The target is a pyridoxamine 5'-phosphate oxidase N-terminal domain-containing protein from Actinomycetes.

Target sequence: MTLSTREREQFLAEPHIGALSVVERPDRAPLTVPIWYQYTPGGELWVRTGPDSRKARAIRSAGRFSLMVQRTEPTVRYVSVEGPVTRTAPDSHELSWEMAARYLPEDQVAAFVEYDRTRLGEHFVLYMRPEHWVAADLGSF

Starting nanobody, numbered sequentially along its chain: QVQLQESGGGLVQAGGSLRLSCAASGSIESMYIMTWYRQAPGKQREWVATMIPGLFNFYASSVEGRFTLSRDNAKNTVYLQMNSLKPEDTAVYYCNLYQLKRQYWGQGTQVTVSS

Computed backbone of the complex, before any changes:
């Protein structure tokens, strides 16, 4: 079963862990890694990552990436979207907090933001314009 | 509907170790967050440690370096290895699963650390 534009955008807006994929070398399967992302329907998708990370280097070289999310209940559903990176931005406390609050219970956000600041190194933000979508609902098994 | 069952609590001398288990069943998403909380008598429930599967774990400062999270994906079970236990670690320990803005709680397991 296919999803409407509203359905696929709303599903991507939910805080699923994304599978980010990016071509690293043309003769190899894409690099695929889990990532937190932010998305609001109609807008750009963004991620935070280290500027010297393997994924960041690959995204700079390719100029685009794909992100897929899925669930298994109440039905099996996935949404995959890909598009070009449109801009980058420096990380900030506000963006770090926004991302953490999307995924974590309220009482853990401050602790995670501090952990991220002290343990996970420098970050920057990549924005991607969603251009090409693949989405399906496979029903209940 | 998600059900959580903690186990592994008990009485232990200061300096000792315990391993708590949280077994999850029911409608579990591929992405979930598993958290341990604890509550001592007369105190507010406090956050202890959080596992974000596939990404990272992080800990309250009072337990960092002494407690370690791990998991067994085949059994949908998260473990809390508690080393160098202190009397102030005495509490009922609860596991919590968070997915899609909803929380699920276990019934708790008692940990008592004697001096």
């Amino acid at each position: 079963m296919t999803l409407s534009t509203r359905e696929r955008e709303q599903f991507l807006a939910e805080p699923h862990i994304g599978a980010l994929s990016v071509v690293e070398r043309p003769d190899r399967a894409p690099l695929t890694v889990p990532i937190w992302y932010q998305y609001t329907p109609g807008g750009e998708l963004w991620v935070r990552t280290g500027p010297d990370s393997r994924k960041a280097r690959a995204i700079r070289s390719a100029g685009r990436f794909s992100l897929m999310v899925q669930r298994t209940e109440p039905t099996v559903r996935y949404v995959s979207v890909e598009g070009p990176v449109t801009r980058t931005a420096p990380d900030s406390h506000e963006l770090s907090w926004e991302m953490a609050a999307r995924y974590l219970p309220e009482d853990q956000v401050a602790a995670f933001v501090e952990y991220d600041r002290t343990r996970l190194g420098e970050h920057f933000v990549l924005y991607m314009r969603p251009e090409h979508w693949v989405a399906a609902d496979l029903g209940s098994f | 509907q998600v059900q959580l069952q903690e186990s592994g609590g008990g009485l232990v001398q200061a300096g000792g170790s315990l391993r708590l288990s949280c077994a999850a069943s029911g409608s579990i998403e591929s992405m979930y967050i598993m958290t341990w909380y604890r509550q001592a008598p007369g105190k507010q429930r406090e956050w202890v440690a959080t596992m974000i599967p596939g990404l990272f774990n992080f800990y309250a400062s009072s337990v960092e370096g002494r407690f370690t999270l791990s998991r067994d994906n085949a059994k949908n079970t998260v473990y809390l290895q508690m080393n160098s236990l202190k009397p102030e670690d005495t509490a009922v320990y609860y596991c919590n699963l968070y997915q899609l803005k909803r929380q699920y709680w276990g019934q708790g397991t008692q940990v008592t650390v004697s001096s």

All structures and changes in binding described here were predicted by computer, and none was measured in the lab.

The first round made the replacement E29D in the nanobody's CDR1, and it was predicted to strengthen binding. E29 had only grazed the target's R71, T72 and E73. The shorter aspartate stayed loosely near R71 and T72, while the binder's I33 lost its contact with target L104. Drawing a negative charge back from E73 may have helped, but these contacts offered no clear explanation. The D29 design became the parent, the running best on which the next replacement was made.

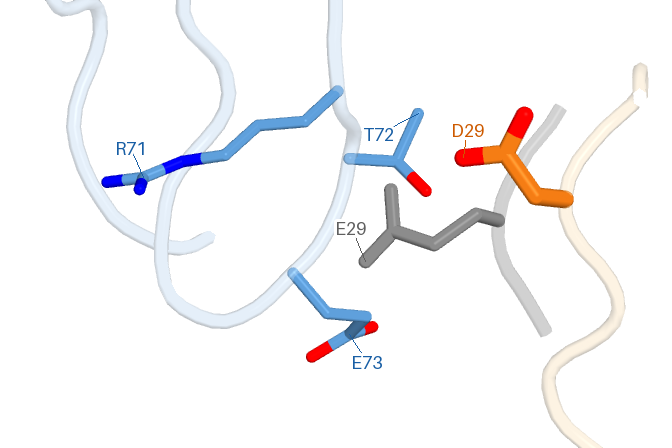
E29D near the target's R71, T72 and E73, with the old side chain in gray, the new one in orange and target residues in blue. The close-ups each come from a single predicted structure, whose polar contacts are dashed; the text counts only contacts that most of the models share.

G54L, in CDR2, outperformed the parent in silico. Glycine has no side chain and had made no consistent contact, whereas leucine rested against the target's P34. Nearby, the binder's I52 picked up target L104 and F112, although its F56 let go of W36. A proline ring offers a nonpolar surface, and covering it probably accounted for some of the gain. L54 was carried forward alongside D29.

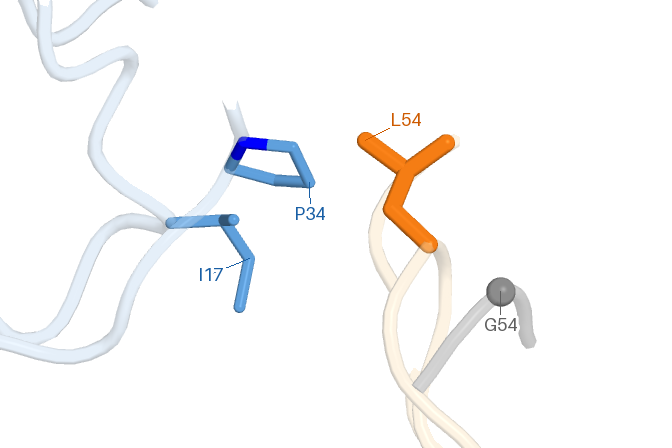
G54L, shown with the target's I17 and P34.

Round three, T35F in CDR1, was predicted to be damaging. The threonine had hydrogen-bonded to the target's Q108. Phenylalanine lay against Q108 and P105 but had no hydroxyl to keep that bond, and the binder's T50 lost its own bond to Q108 as well. The ring seemed to have disrupted a small polar network, a cost that the new nonpolar contact did not repay. T35 stayed.

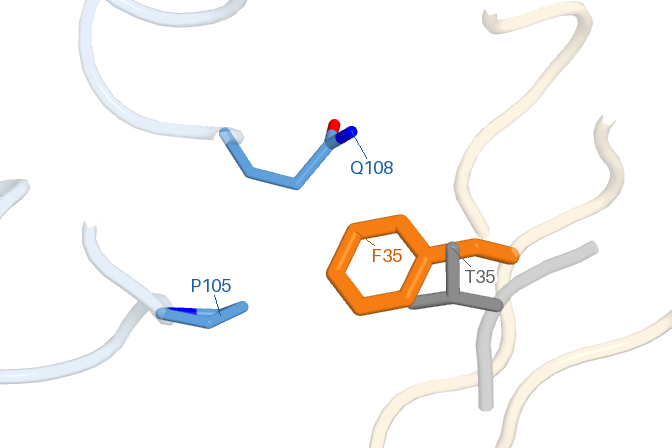
T35F beside target residues P105 and Q108.

F58Y, in CDR2, scored below the parent. F58 had nestled against A111, F112 and Y115 on a target helix, and tyrosine kept the aromatic neighbors but lost A111. Elsewhere, the binder's T35 moved closer to target Q108, while its I52 slipped off L104. The only chemical difference was a hydroxyl, which perhaps displaced the ring in a snug, mostly nonpolar site. The replacement was dropped.

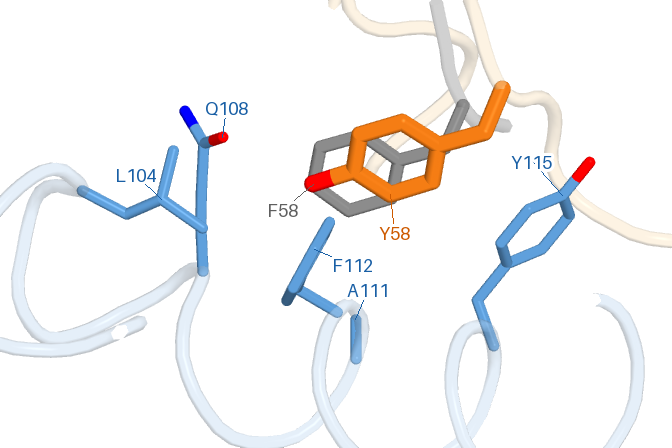
F58Y among the target's L104, Q108, A111, F112 and Y115.

Back in CDR1, I33M was predicted to be tolerated, with no real gain or loss. Isoleucine had only brushed the target's Y103 and L104. The longer, more flexible methionine settled against L104, but the binder's I52 lost that same residue. One hydrophobic contact may simply have been traded for another, and the parent kept I33.

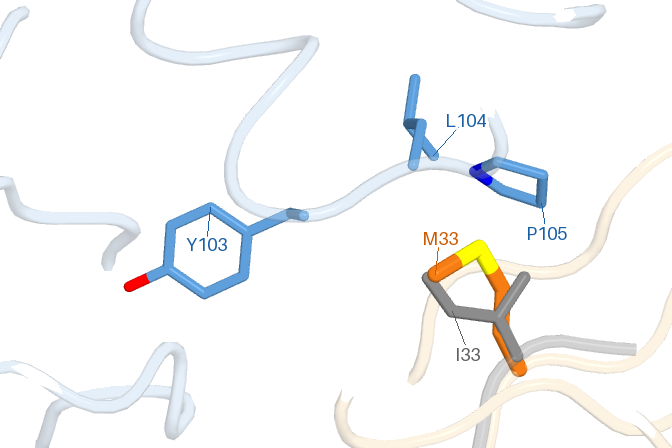
I33M with target residues Y103, L104 and P105.

Round six tried I33V, which scored level with the parent. Valine, though smaller than isoleucine, also made firmer contact with the target's L104, this time with no loss elsewhere. Taken with the methionine result, this suggested that a little more nonpolar contact from position 33 was worth little. Valine was not adopted.

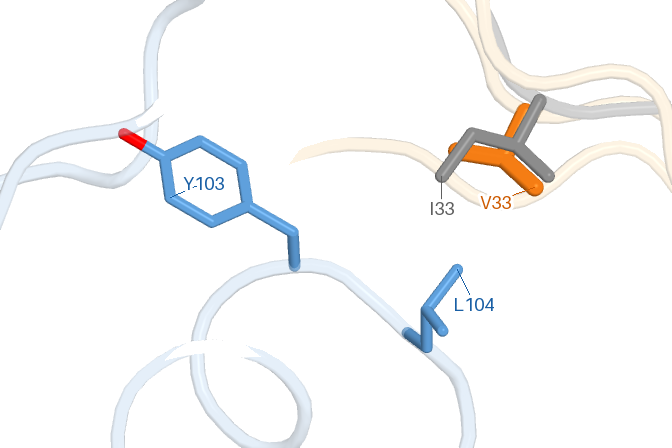
I33V next to the target's Y103 and L104.

D29T was predicted to weaken binding. In the current parent's model, the aspartate sat more firmly than when it was introduced, hydrogen-bonding to both the side chain and the backbone of target T72. Threonine made no lasting contact with the target, and the binder's L100 also came away from P15. A carboxylate can accept hydrogen bonds from a hydroxyl and a backbone amide at once, which threonine's short, neutral side chain was probably ill placed to match. D29 was retained.

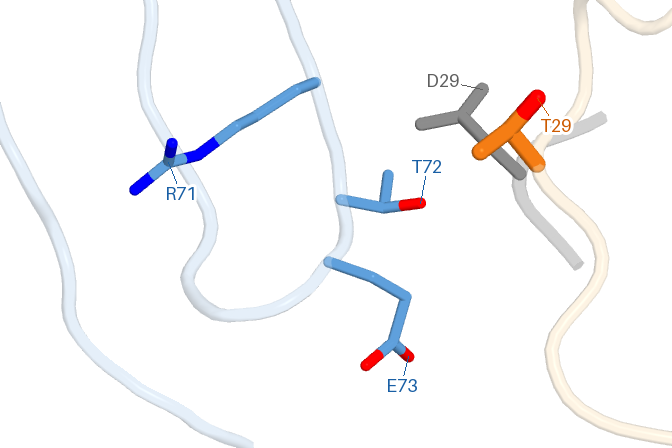
D29T, shown with R71, T72 and E73 of the target.

In round eight, F58L underperformed in silico. Leucine still met the target's F112 and Y115 but no longer reached A111. Being hydrophobic was apparently not enough here, perhaps because a branched aliphatic group covers less of the helix than a flat ring. The parent kept its phenylalanine.

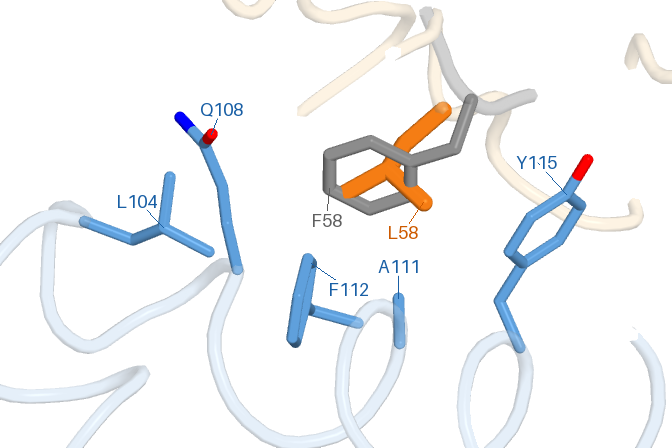
F58L facing target residues L104, Q108, A111, F112 and Y115.

I52F, in CDR2, scored far below the parent. Isoleucine had fitted among the target's W36, L104 and F112. Phenylalanine kept W36 and L104 and added I17 and Y103, but gave up F112. The binder's F56 gained target W36 and lost L120, its I33 gained L104, and its L100 lost P15. Such scattered changes suggested that the ring was too bulky and had nudged the surrounding loops out of place. Touching more of the target did not make a better design, and I52 stayed.

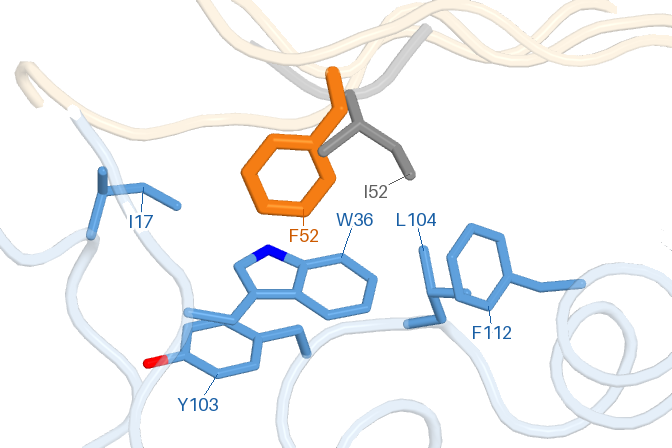
I52F amid the target's I17, W36, Y103, L104 and F112.

F58N was predicted to weaken binding sharply. Where phenylalanine had pressed against the target's A111, F112 and Y115, asparagine only skimmed them. Small and polar, it presumably left this hydrophobic surface poorly covered, with no hydrogen bond in return. It fared worse than either tyrosine or leucine and was discarded.

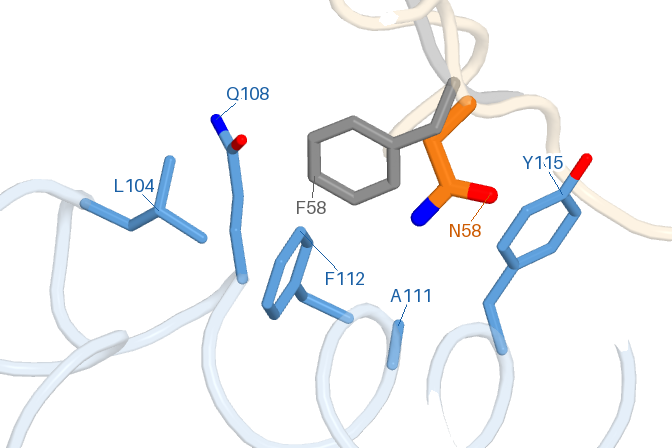
F58N with L104, Q108, A111, F112 and Y115 of the target.

Round eleven, L100I in CDR3, made no appreciable difference to predicted binding. Leucine had leaned on the target's P15 and H16, and isoleucine, which branches closer to the backbone, reached them only lightly. Loosening this contact cost nothing evident, so it was probably a minor part of the interface. The parent remained as it was.

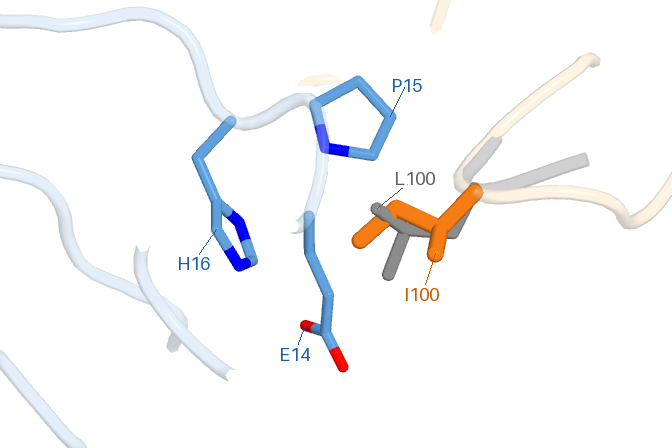
L100I near target residues E14, P15 and H16.

F58V was predicted to be damaging. Like leucine, valine held on to the target's F112 and Y115 and lost A111. Every alternative tried at this position had given up close contact with A111, and the polar asparagine had loosened from the aromatics too. The pattern pointed to a site that suited both the shape and the nonpolar character of phenylalanine, which was kept.

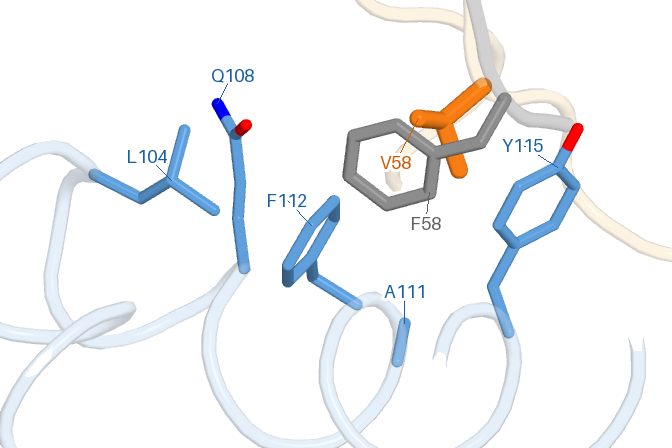
F58V, shown with the target's L104, Q108, A111, F112 and Y115.

L54V performed about as well as the parent in silico. Valine sat against the target's P34 just as leucine had. Given the earlier gain over glycine, what mattered seemed to be having a nonpolar side chain there, with some freedom in its size. With no advantage from the switch, L54 stayed.

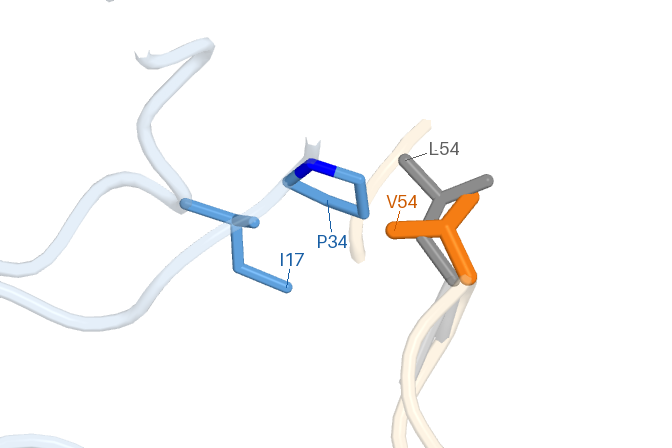
L54V beside I17 and P34 of the target.

Round fourteen brought F56I in CDR2, which was predicted to be tolerated but no improvement. Phenylalanine had contacted the target's F112 and L120, and isoleucine kept both while adding Y115. Unlike position 58, this site appeared to accept an aliphatic side chain as readily as a ring. The parent continued with F56.

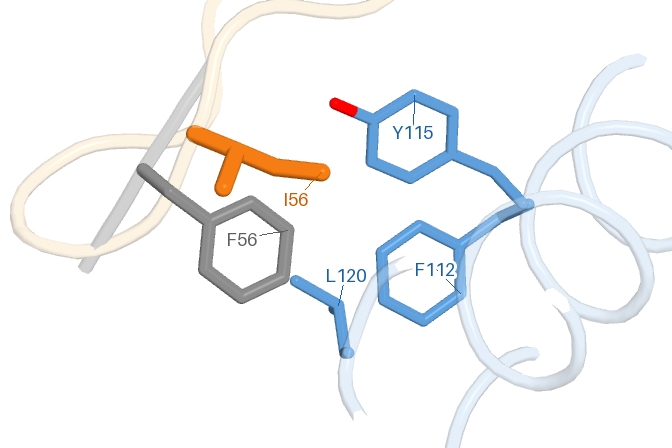
F56I against target residues F112, Y115 and L120.

I33N was predicted to be advantageous. In place of isoleucine's glancing contact with the target's Y103 and L104, asparagine formed a hydrogen bond to the Y103 backbone. CDR2 also engaged more fully, with the binder's L55 gaining target I17 and I35 and its F56 regaining W36. An amide can satisfy a backbone polar group as methionine and valine cannot, which may explain why it helped where they had not, though the closer fit of CDR2 could also have contributed. N33 joined D29 and L54 in the new parent.

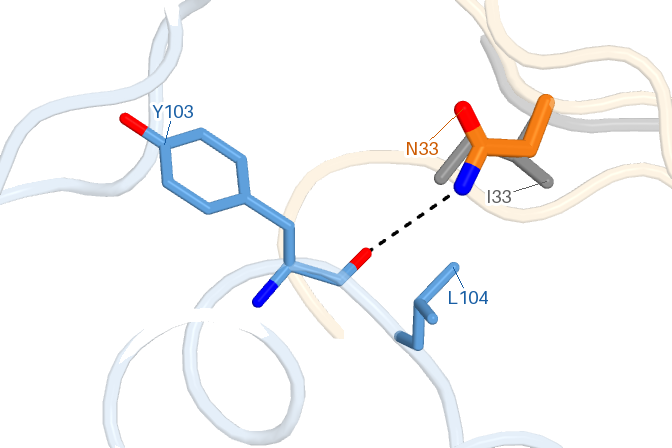
I33N with the target's Y103 and L104.

L55Y, in CDR2, underperformed the parent by a wide margin in silico. Leucine had been tucked among the target's I17, P34, I35 and W36. Tyrosine remained against W36 and hydrogen-bonded to its backbone, but lost the rest. The binder's L54 took over from its P53 in touching target I17, and its D29 lost the hydrogen bonds to T72. The larger side chain probably did not fit the leucine's niche and shifted the binder, so a new hydrogen bond came at a high price. L55 was kept.

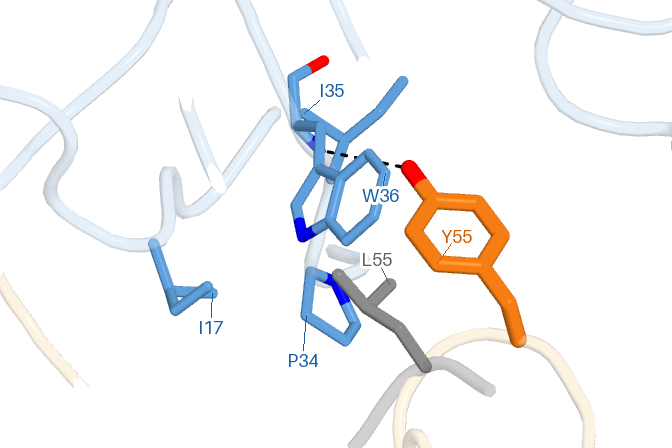
L55Y among target residues I17, P34, I35 and W36.

The best design overall carried E29D+I33N+G54L. It scored far above the starting nanobody, and its interface was predicted with confidence.

Final sequence: QVQLQESGGGLVQAGGSLRLSCAASGSIDSMYNMTWYRQAPGKQREWVATMIPLLFNFYASSVEGRFTLSRDNAKNTVYLQMNSLKPEDTAVYYCNLYQLKRQYWGQGTQVTVSS

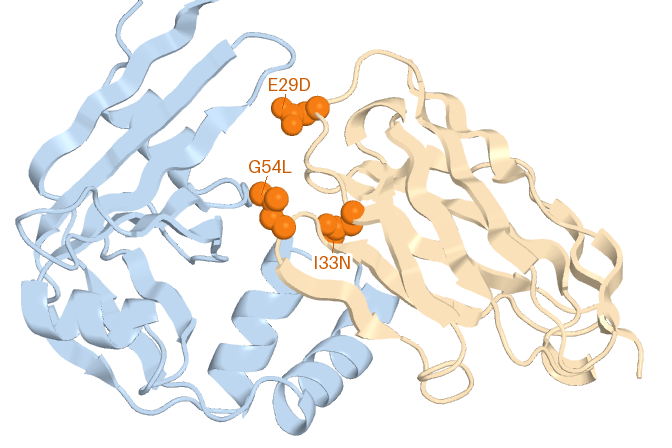
The whole final complex, with the target in pale blue, the binder in pale orange and the side chains that differ from the start as orange spheres.

Against this target, the predictions favored a closely fitted hydrophobic CDR2. The binder's F58 covered target L104, A111, F112 and Y115, and nothing tried there matched it. Medium-sized aliphatic side chains suited position 52, against W36, L104 and F112, and position 55, against I17, P34, I35 and W36. There was more latitude at 54, where leucine or valine covered P34, at 56, which took phenylalanine or isoleucine, and at 100, which took leucine or isoleucine.

Around that core, the predictions favored short polar side chains with specific partners: aspartate at 29 for target T72, asparagine at 33 for the Y103 backbone, and threonine at 35 for Q108, which the binder's Y37 and T50 also bonded. The modelled salt bridge from binder E64 to target R119 and the bonds from binder K101 to the backbone of A101 and R102 were not tested. The changes to avoid were aromatic rings at 35, 52 or 55, a smaller or more polar residue at 58, and threonine at 29. New contacts did not pay when they displaced ones that already fitted.